# Nanobody mutations at a helix and loop of a PemK/MazF toxin

The surface covered in this work combined a helix near the target's C-terminus with a stretch of loop and strand from the middle of its chain. The target was a type II toxin-antitoxin system PemK/MazF family toxin from the Terrabacteria group, and the binder was a 114-residue nanobody (VHH).

Target sequence: MTRGEIWLAEVGRKARPVLILTRREVIDVRRFVTVAEITTSIRGLAAEVELDHGELGLDRPSVVNCDGLHTVAHTSLTRRVGVVDGATMAAVCWAVSYALGC

Starting nanobody: QVQLVESGGGLVQAGGSLRLSCAASGSISGAYGWGWYRQAPGKQRELVAAIFRDGDPAYADSVKGRFTLSRDNAKNTVYLQMNSLKPEDTAVYYCNVRKDEQYWGQGTQVTVSS

Modelled complex:
């Protein structure tokens, strides 16, 4: 797994898509990874980043919710479903910075 | 509260150029992102190019080297210079501003004929 990949994560009883944010250098040496949730609950907020859901194996219009950051165990990530391009990842990085007040 | 008006779209032959403009009305003070998305027929909307806060413009891989995003703060306008256009660039191009919410224009049609 690496930064910019979309994986299904087990959250409670349901697998949910997440975007991996943790930089590549530490993914293989730490037990946990920081992810942003992906949601179909689109509100038009500045910290939401639109995804091309059809190209990413998602079945509905979706956004990366950069206000929804989580650190989860690697074992919570069950299946890779896609990878975002560099422009989308740049948008996510700035949206995370905005969401955290940086 | 922010209104965005796109212009500069049209019909152009492959290999040609177009320059899109997006003029903002209302306050964009505090905006951290300004750029362009596009949506081709039968496809989802995708990010084309954006300027974020202090960063250099970011571009989709499909347009790198052909498109150039620039900003004129005095005119409250961003421009997308599109060179070496291809039929696959045919889409409605939408201006987007990221502030407290995302603000979108109504779109401008770009059609590239072979």

Every structure and outcome here was computed, and no affinity was measured. Numbering runs sequentially along each chain and follows no antibody scheme. At each step a script mutated the reference, meaning the best design so far.

## The binder's CDR3

Step 1 introduced p.Gln102His in CDR3. The starting design had no reliable pose, so Gln102 had no assignable partners. My guess from the prediction was that the mutation weakened binding. The histidine variant could not be placed reliably either, leaving no structural explanation, and it was dropped.

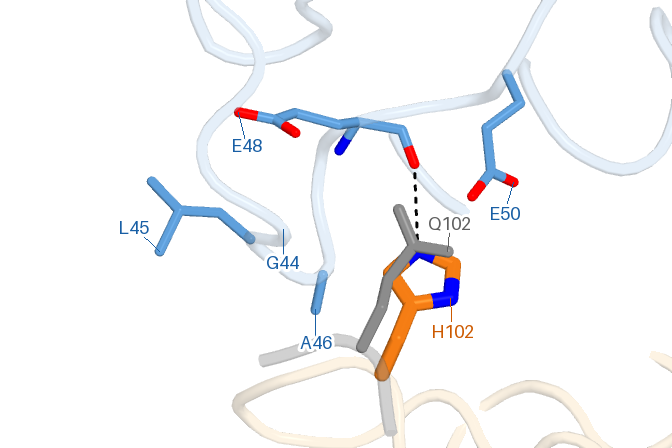
The binder's p.Gln102His beside target Gly44, Leu45, Ala46, Glu48 and Glu50, with the old side chain gray, the new one orange and target residues blue. In every panel, a dashed line is a polar contact in that particular model; the description keeps to bonds found in a majority of the models.

Step 2 combined p.Arg98Asp and p.Lys99Leu, replacing two basic CDR3 residues whose contacts were likewise unknown. In the computational screen, the pair was predicted to weaken binding. The pose stayed uncertain, neither mutation could be blamed alone, and the starting design remained the reference.

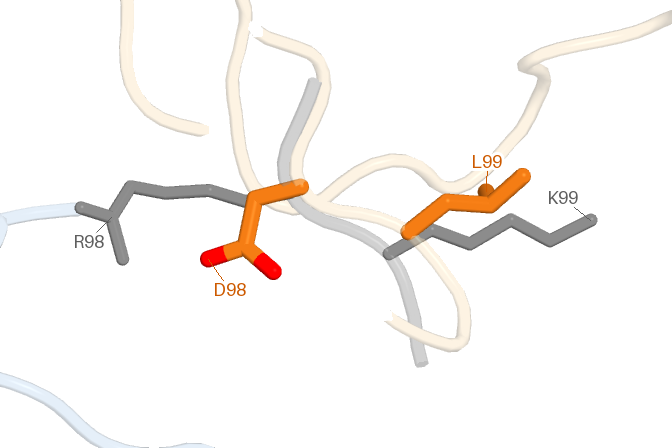
The binder's p.Arg98Asp and p.Lys99Leu, with the old binder overlaid on the new pose and no target residue near enough to draw.

## CDR1 and CDR2 along the target helix

Step 3 built p.Phe52Asn from the reference, changing a CDR2 aromatic with no known partner. The variant was predicted to be by far the stronger binder and became the reference. A credible pose emerged, with Asn52 against Trp94 on the target helix. The smaller side chain probably let the loop settle around that bulky indole.

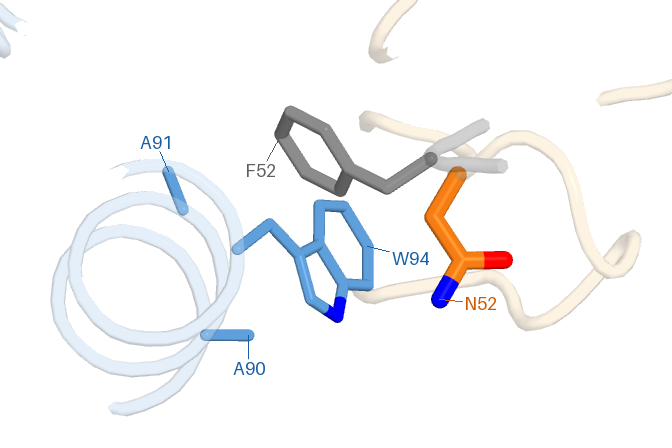
The binder's p.Phe52Asn with target Ala90, Ala91 and Trp94.

Step 4 paired p.Gly33Met in CDR1 with p.Ala50Val in CDR2. Gly33 had no persistent target contact, while Ala50 rested on target Trp94. The predicted effect on binding was positive, and both mutations were kept. Met33 reached target Ala91 and Trp94, Val50 stayed on Trp94, and binder Ala58 shifted from Trp94 toward target Ala87. Binder Arg98 and Asp100 lost hydrogen bonds to the backbone of target Ala46. Fuller nonpolar coverage of the helix plausibly outweighed that loss, though each mutation's share was unknown.

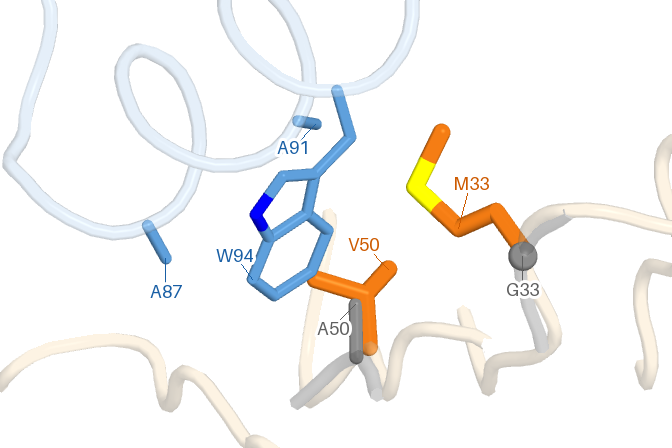
The binder's p.Ala50Val and p.Gly33Met with target Ala87, Ala91 and Trp94.

Step 5 made p.Ile51Tyr and p.Lys99Ile. In CDR2, Ile51 only grazed target Trp94, and in CDR3, Lys99 hydrogen-bonded through its backbone to target Tyr98. With these mutations, the nanobody was expected to bind less readily, so the reference stood. Both contacts survived, and binder Ala58 returned to Trp94. Nothing in those contacts accounted for the decline.

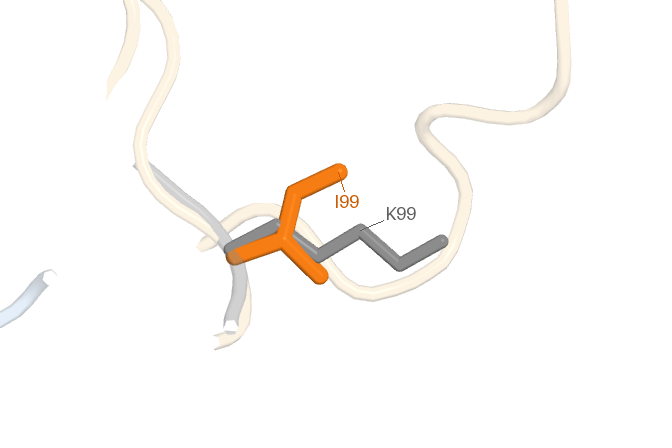
The binder's p.Lys99Ile, with no target residue close enough to show.

Step 6 tested p.Ile51Tyr alone, again replacing the isoleucine at the edge of target Trp94. My reading of the prediction was that it weakened binding greatly, and it was discarded. Tyr51 still only brushed the indole, and binder Ala58 again met Trp94. This position usually points into a nanobody's core, so the ring may have distorted CDR2. By comparison, p.Lys99Ile seemed to have softened the damage in step 5.

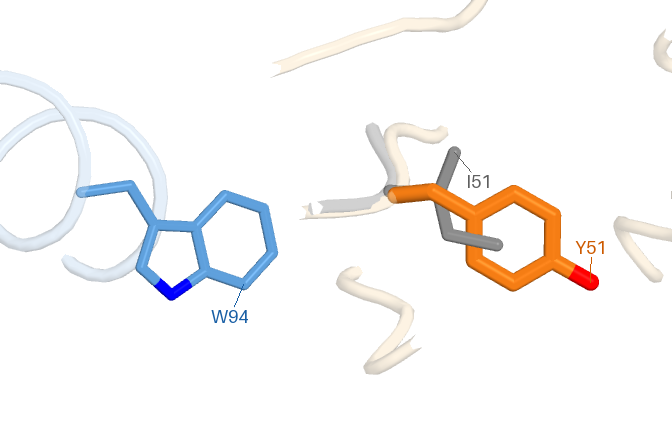
The binder's p.Ile51Tyr near target Trp94.

Step 7 combined p.Val50Ala and p.Ile51Asn, at the residues that respectively pressed on and skimmed target Trp94. The screen predicted weaker binding, and neither was retained. Ala50 made only marginal contact with the indole, as did Asn51. Lost packing at position 50 or a polar group in the core at position 51 could each have been responsible.

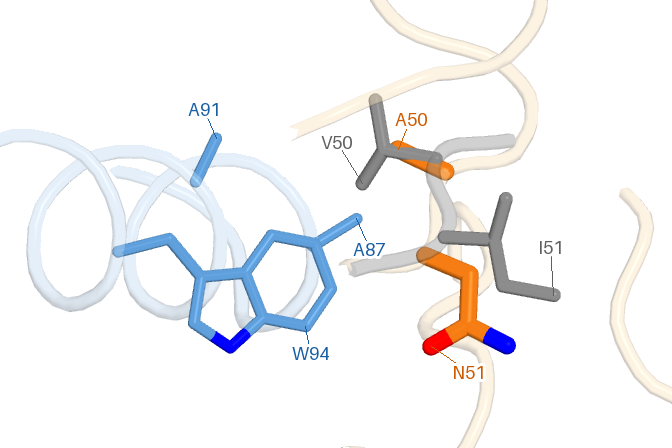
The binder's p.Val50Ala and p.Ile51Asn with target Ala87, Ala91 and Trp94.

Step 8 built p.Asp56Ser from the reference, in which this CDR2 aspartate lightly touched target Trp94. The variant was predicted to be much the weaker binder and was set aside. It no longer had a dependable pose. So faint a contact did not explain this, although the carboxylate may have helped organize the loop.

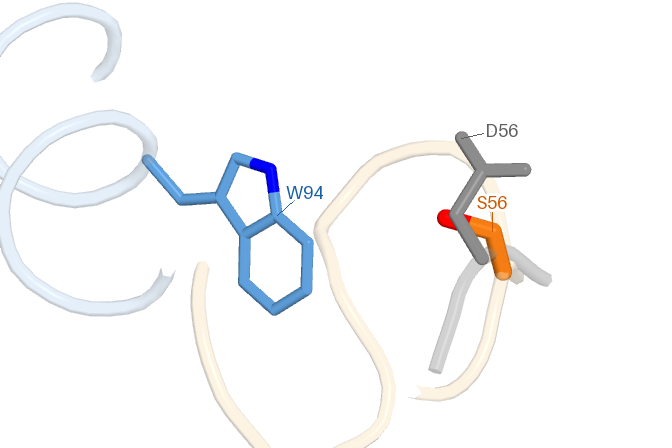
The binder's p.Asp56Ser near target Trp94, with the variant overlaid on the earlier design's pose.

## Between the helix and the target loop

Step 9 joined p.Tyr32Phe in CDR1 with p.Asp56Glu in CDR2. Tyr32 lay against target Ala46, Trp94, Ala95 and Tyr98 and hydrogen-bonded to the Ala46 backbone, while Asp56 grazed Trp94. The computed effect on binding was positive, making this the new reference. Phe32 kept the packing without the hydrogen bond, and binder Arg98 regained its bond to the Ala46 backbone. Glu56 preserved the charge and the faint contact. The largely nonpolar site may have suited a plain ring, but this step could not separate the mutations.

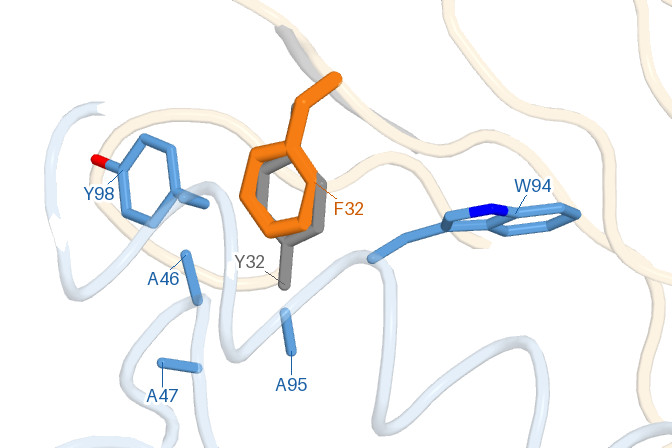
The binder's p.Tyr32Phe among target Ala46, Ala47, Trp94, Ala95 and Tyr98.

Step 10 introduced p.Arg98Val in CDR3. Arg98 leaned on target Ala46 and hydrogen-bonded to the backbones of Ala46 and Glu48. Carrying valine, the nanobody was expected to bind more readily, and the mutation was carried forward. Val98 kept only the packing on Ala46. The hydrogen bonds may not have repaid the cost of immobilizing a long, charged side chain and stripping away its water.

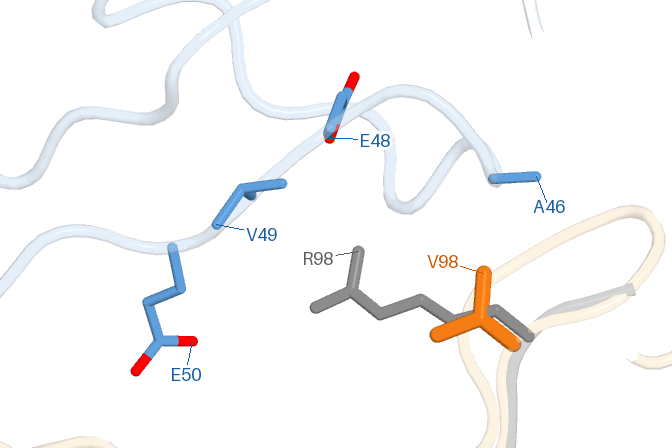
The binder's p.Arg98Val with target Ala46, Glu48, Val49 and Glu50.

## CDR2 and its flanks

Step 11 made p.Arg53Leu, at a CDR2 residue with no lasting target contact. My guess, based on the model, was that it weakened binding, and Arg53 stayed. Leu53 found no steady partner either. Elsewhere, binder Glu46, Val50 and Trp104 gained contacts with target Asp52, Ala87 and Glu50, respectively. The first pressed like charges together, but the cause of the loss remained unclear.

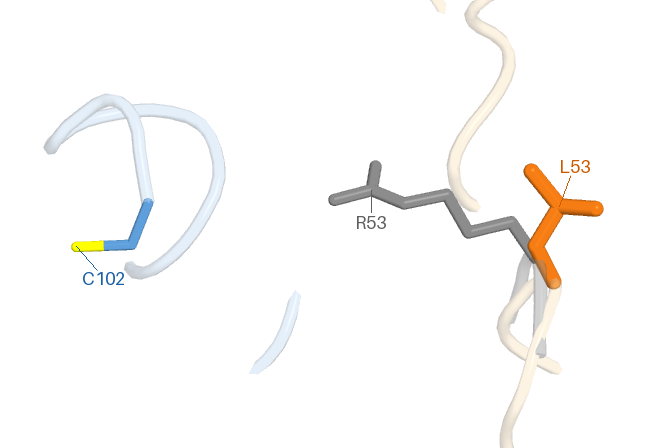
The binder's p.Arg53Leu near target Cys102.

Step 12 combined p.Val50Ala and p.Asn52Leu, both at residues resting on target Trp94. In the screen, the pair was predicted to weaken binding sharply and was not kept. No trustworthy pose remained. An Ala50 variant had still docked in step 7, which cast suspicion on leucine or the combination, although the backgrounds differed.

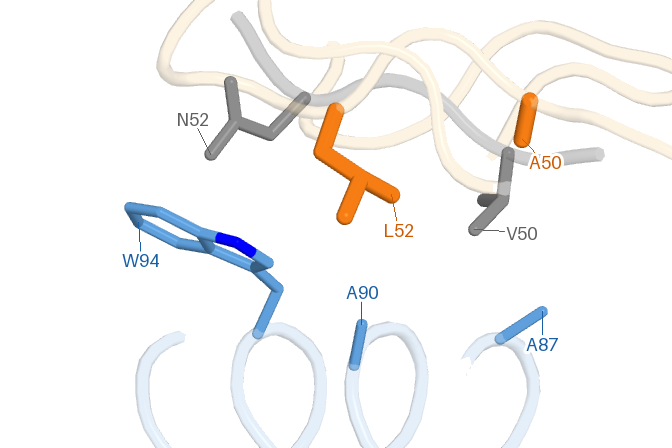
The binder's p.Asn52Leu and p.Val50Ala with target Ala87, Ala90 and Trp94.

Step 13 built p.Ala58Asp from the reference, where this CDR2 alanine skimmed target Gly86, Ala87, Ala90 and Trp94. The variant was modelled as a far weaker binder and was abandoned. Asp58 pressed against Ala87 and Ala90, whose methyl groups offered nothing to compensate a charge, a likely source of the penalty. Binder Gln44 also lost its hydrogen bond to target His53, while binder Glu46 met target Asp52 and Val50 met Ala87.

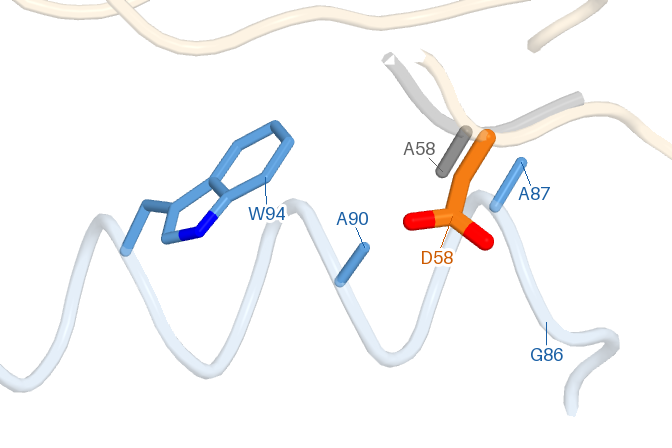
The binder's p.Ala58Asp with target Gly86, Ala87, Ala90 and Trp94.

Step 14 paired p.Val50Glu with p.Asn52Asp, again replacing residues packed against target Trp94. The predicted effect on binding was strongly negative, and the reference was unchanged. The variant could not be placed with confidence. Burying carboxylates against the indole and nearby alanines was probably costly, though neither acid was tested alone.

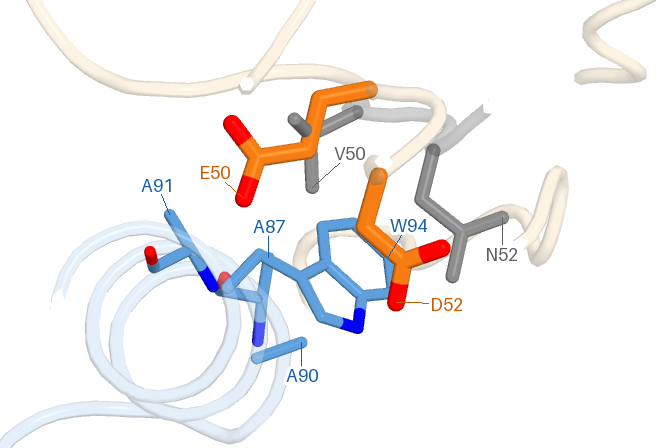
The binder's p.Val50Glu and p.Asn52Asp near target Ala87, Ala90, Ala91 and Trp94, with the variant overlaid on the earlier design's pose.

## Either side of target Trp94

Step 15 introduced p.Phe32Tyr, where the CDR1 ring contacted target Ala46, Trp94, Ala95 and Tyr98. With the hydroxyl restored, the nanobody was expected to bind less readily, so Phe32 stayed. Tyr32 recovered the hydrogen bond to the Ala46 backbone but stopped packing on that residue. This isolated a preference for phenylalanine in this background, perhaps because the hydroxyl displaced the ring from its best fit.

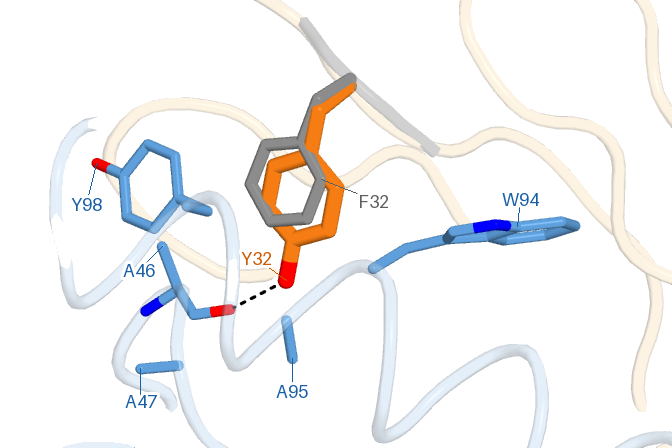
The binder's p.Phe32Tyr among target Ala46, Ala47, Trp94, Ala95 and Tyr98.

Step 16 made p.Asn52Phe, replacing the CDR2 amide that lay on target Trp94. I read the prediction as weaker binding, and Asn52 was retained. Phe52 spread across target Ala90, Ala91 and Trp94, binder Arg53 and Asp54 reached Trp94, and binder Glu46 met target Asp52. However, Met33 and Val50 both lost their packing on the indole. The ring apparently crowded out better-fitting neighbors, in keeping with step 3.

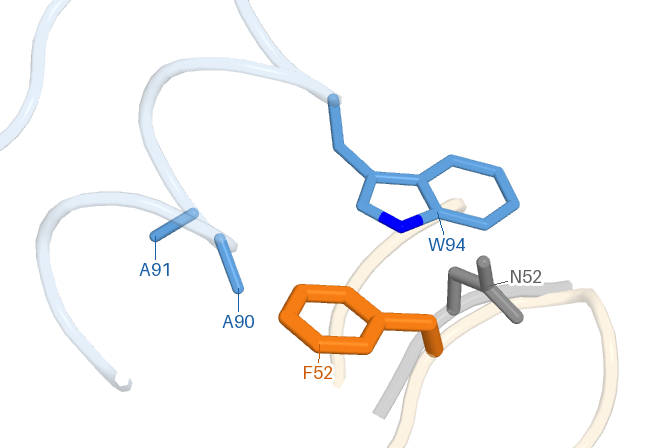
The binder's p.Asn52Phe with target Ala90, Ala91 and Trp94.

## The resulting interface

The best design was the reference from step 10, carrying p.Tyr32Phe, p.Gly33Met, p.Ala50Val, p.Phe52Asn, p.Asp56Glu and p.Arg98Val. It had a confidently modelled interface and was predicted to bind far better than the start.

Final nanobody: QVQLVESGGGLVQAGGSLRLSCAASGSISGAFMWGWYRQAPGKQRELVAVINRDGEPAYADSVKGRFTLSRDNAKNTVYLQMNSLKPEDTAVYYCNVVKDEQYWGQGTQVTVSS

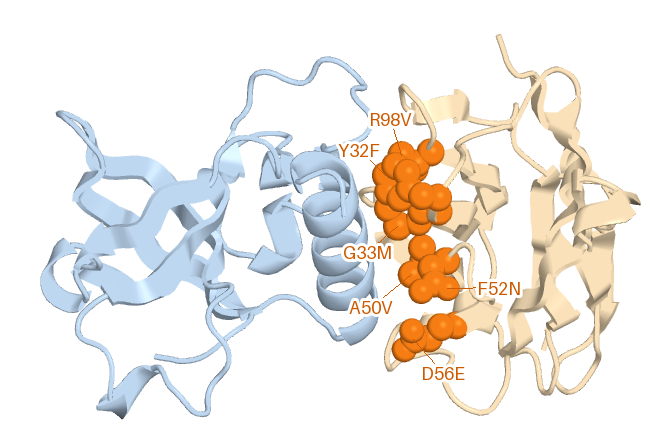
The whole final complex, with the target pale blue, the binder pale orange and side chains that differ from the start as orange spheres.

Unmutated residues completed the interface. In the binder's framework, Gln44 hydrogen-bonded to target His53 and the Gly54 backbone, Arg45 formed a salt bridge with target Glu50, and Leu47 lay on target Ala87. In CDR3, Gln102 hydrogen-bonded to the backbones of target Gly44, Leu45 and Glu48. Binder Glu46 remained near the like charge of target Asp52, a possible liability that was never mutated.

The predictions favored close, uncharged packing around target Trp94. On the binder, that meant phenylalanine at 32, nonpolar methionine and valine at 33 and 50 (gained together), and a compact, neutral asparagine at 52. They also favored valine over arginine at 98, against target Ala46, along with keeping Ile51, Arg53, Gln102, a small Ala58 and an acidic residue at 56. They disfavored acids facing the helix at 58 or at 50 and 52 together, bulky rings at 51 or 52, and trading nonpolar fit for a hydrogen bond to the Ala46 backbone.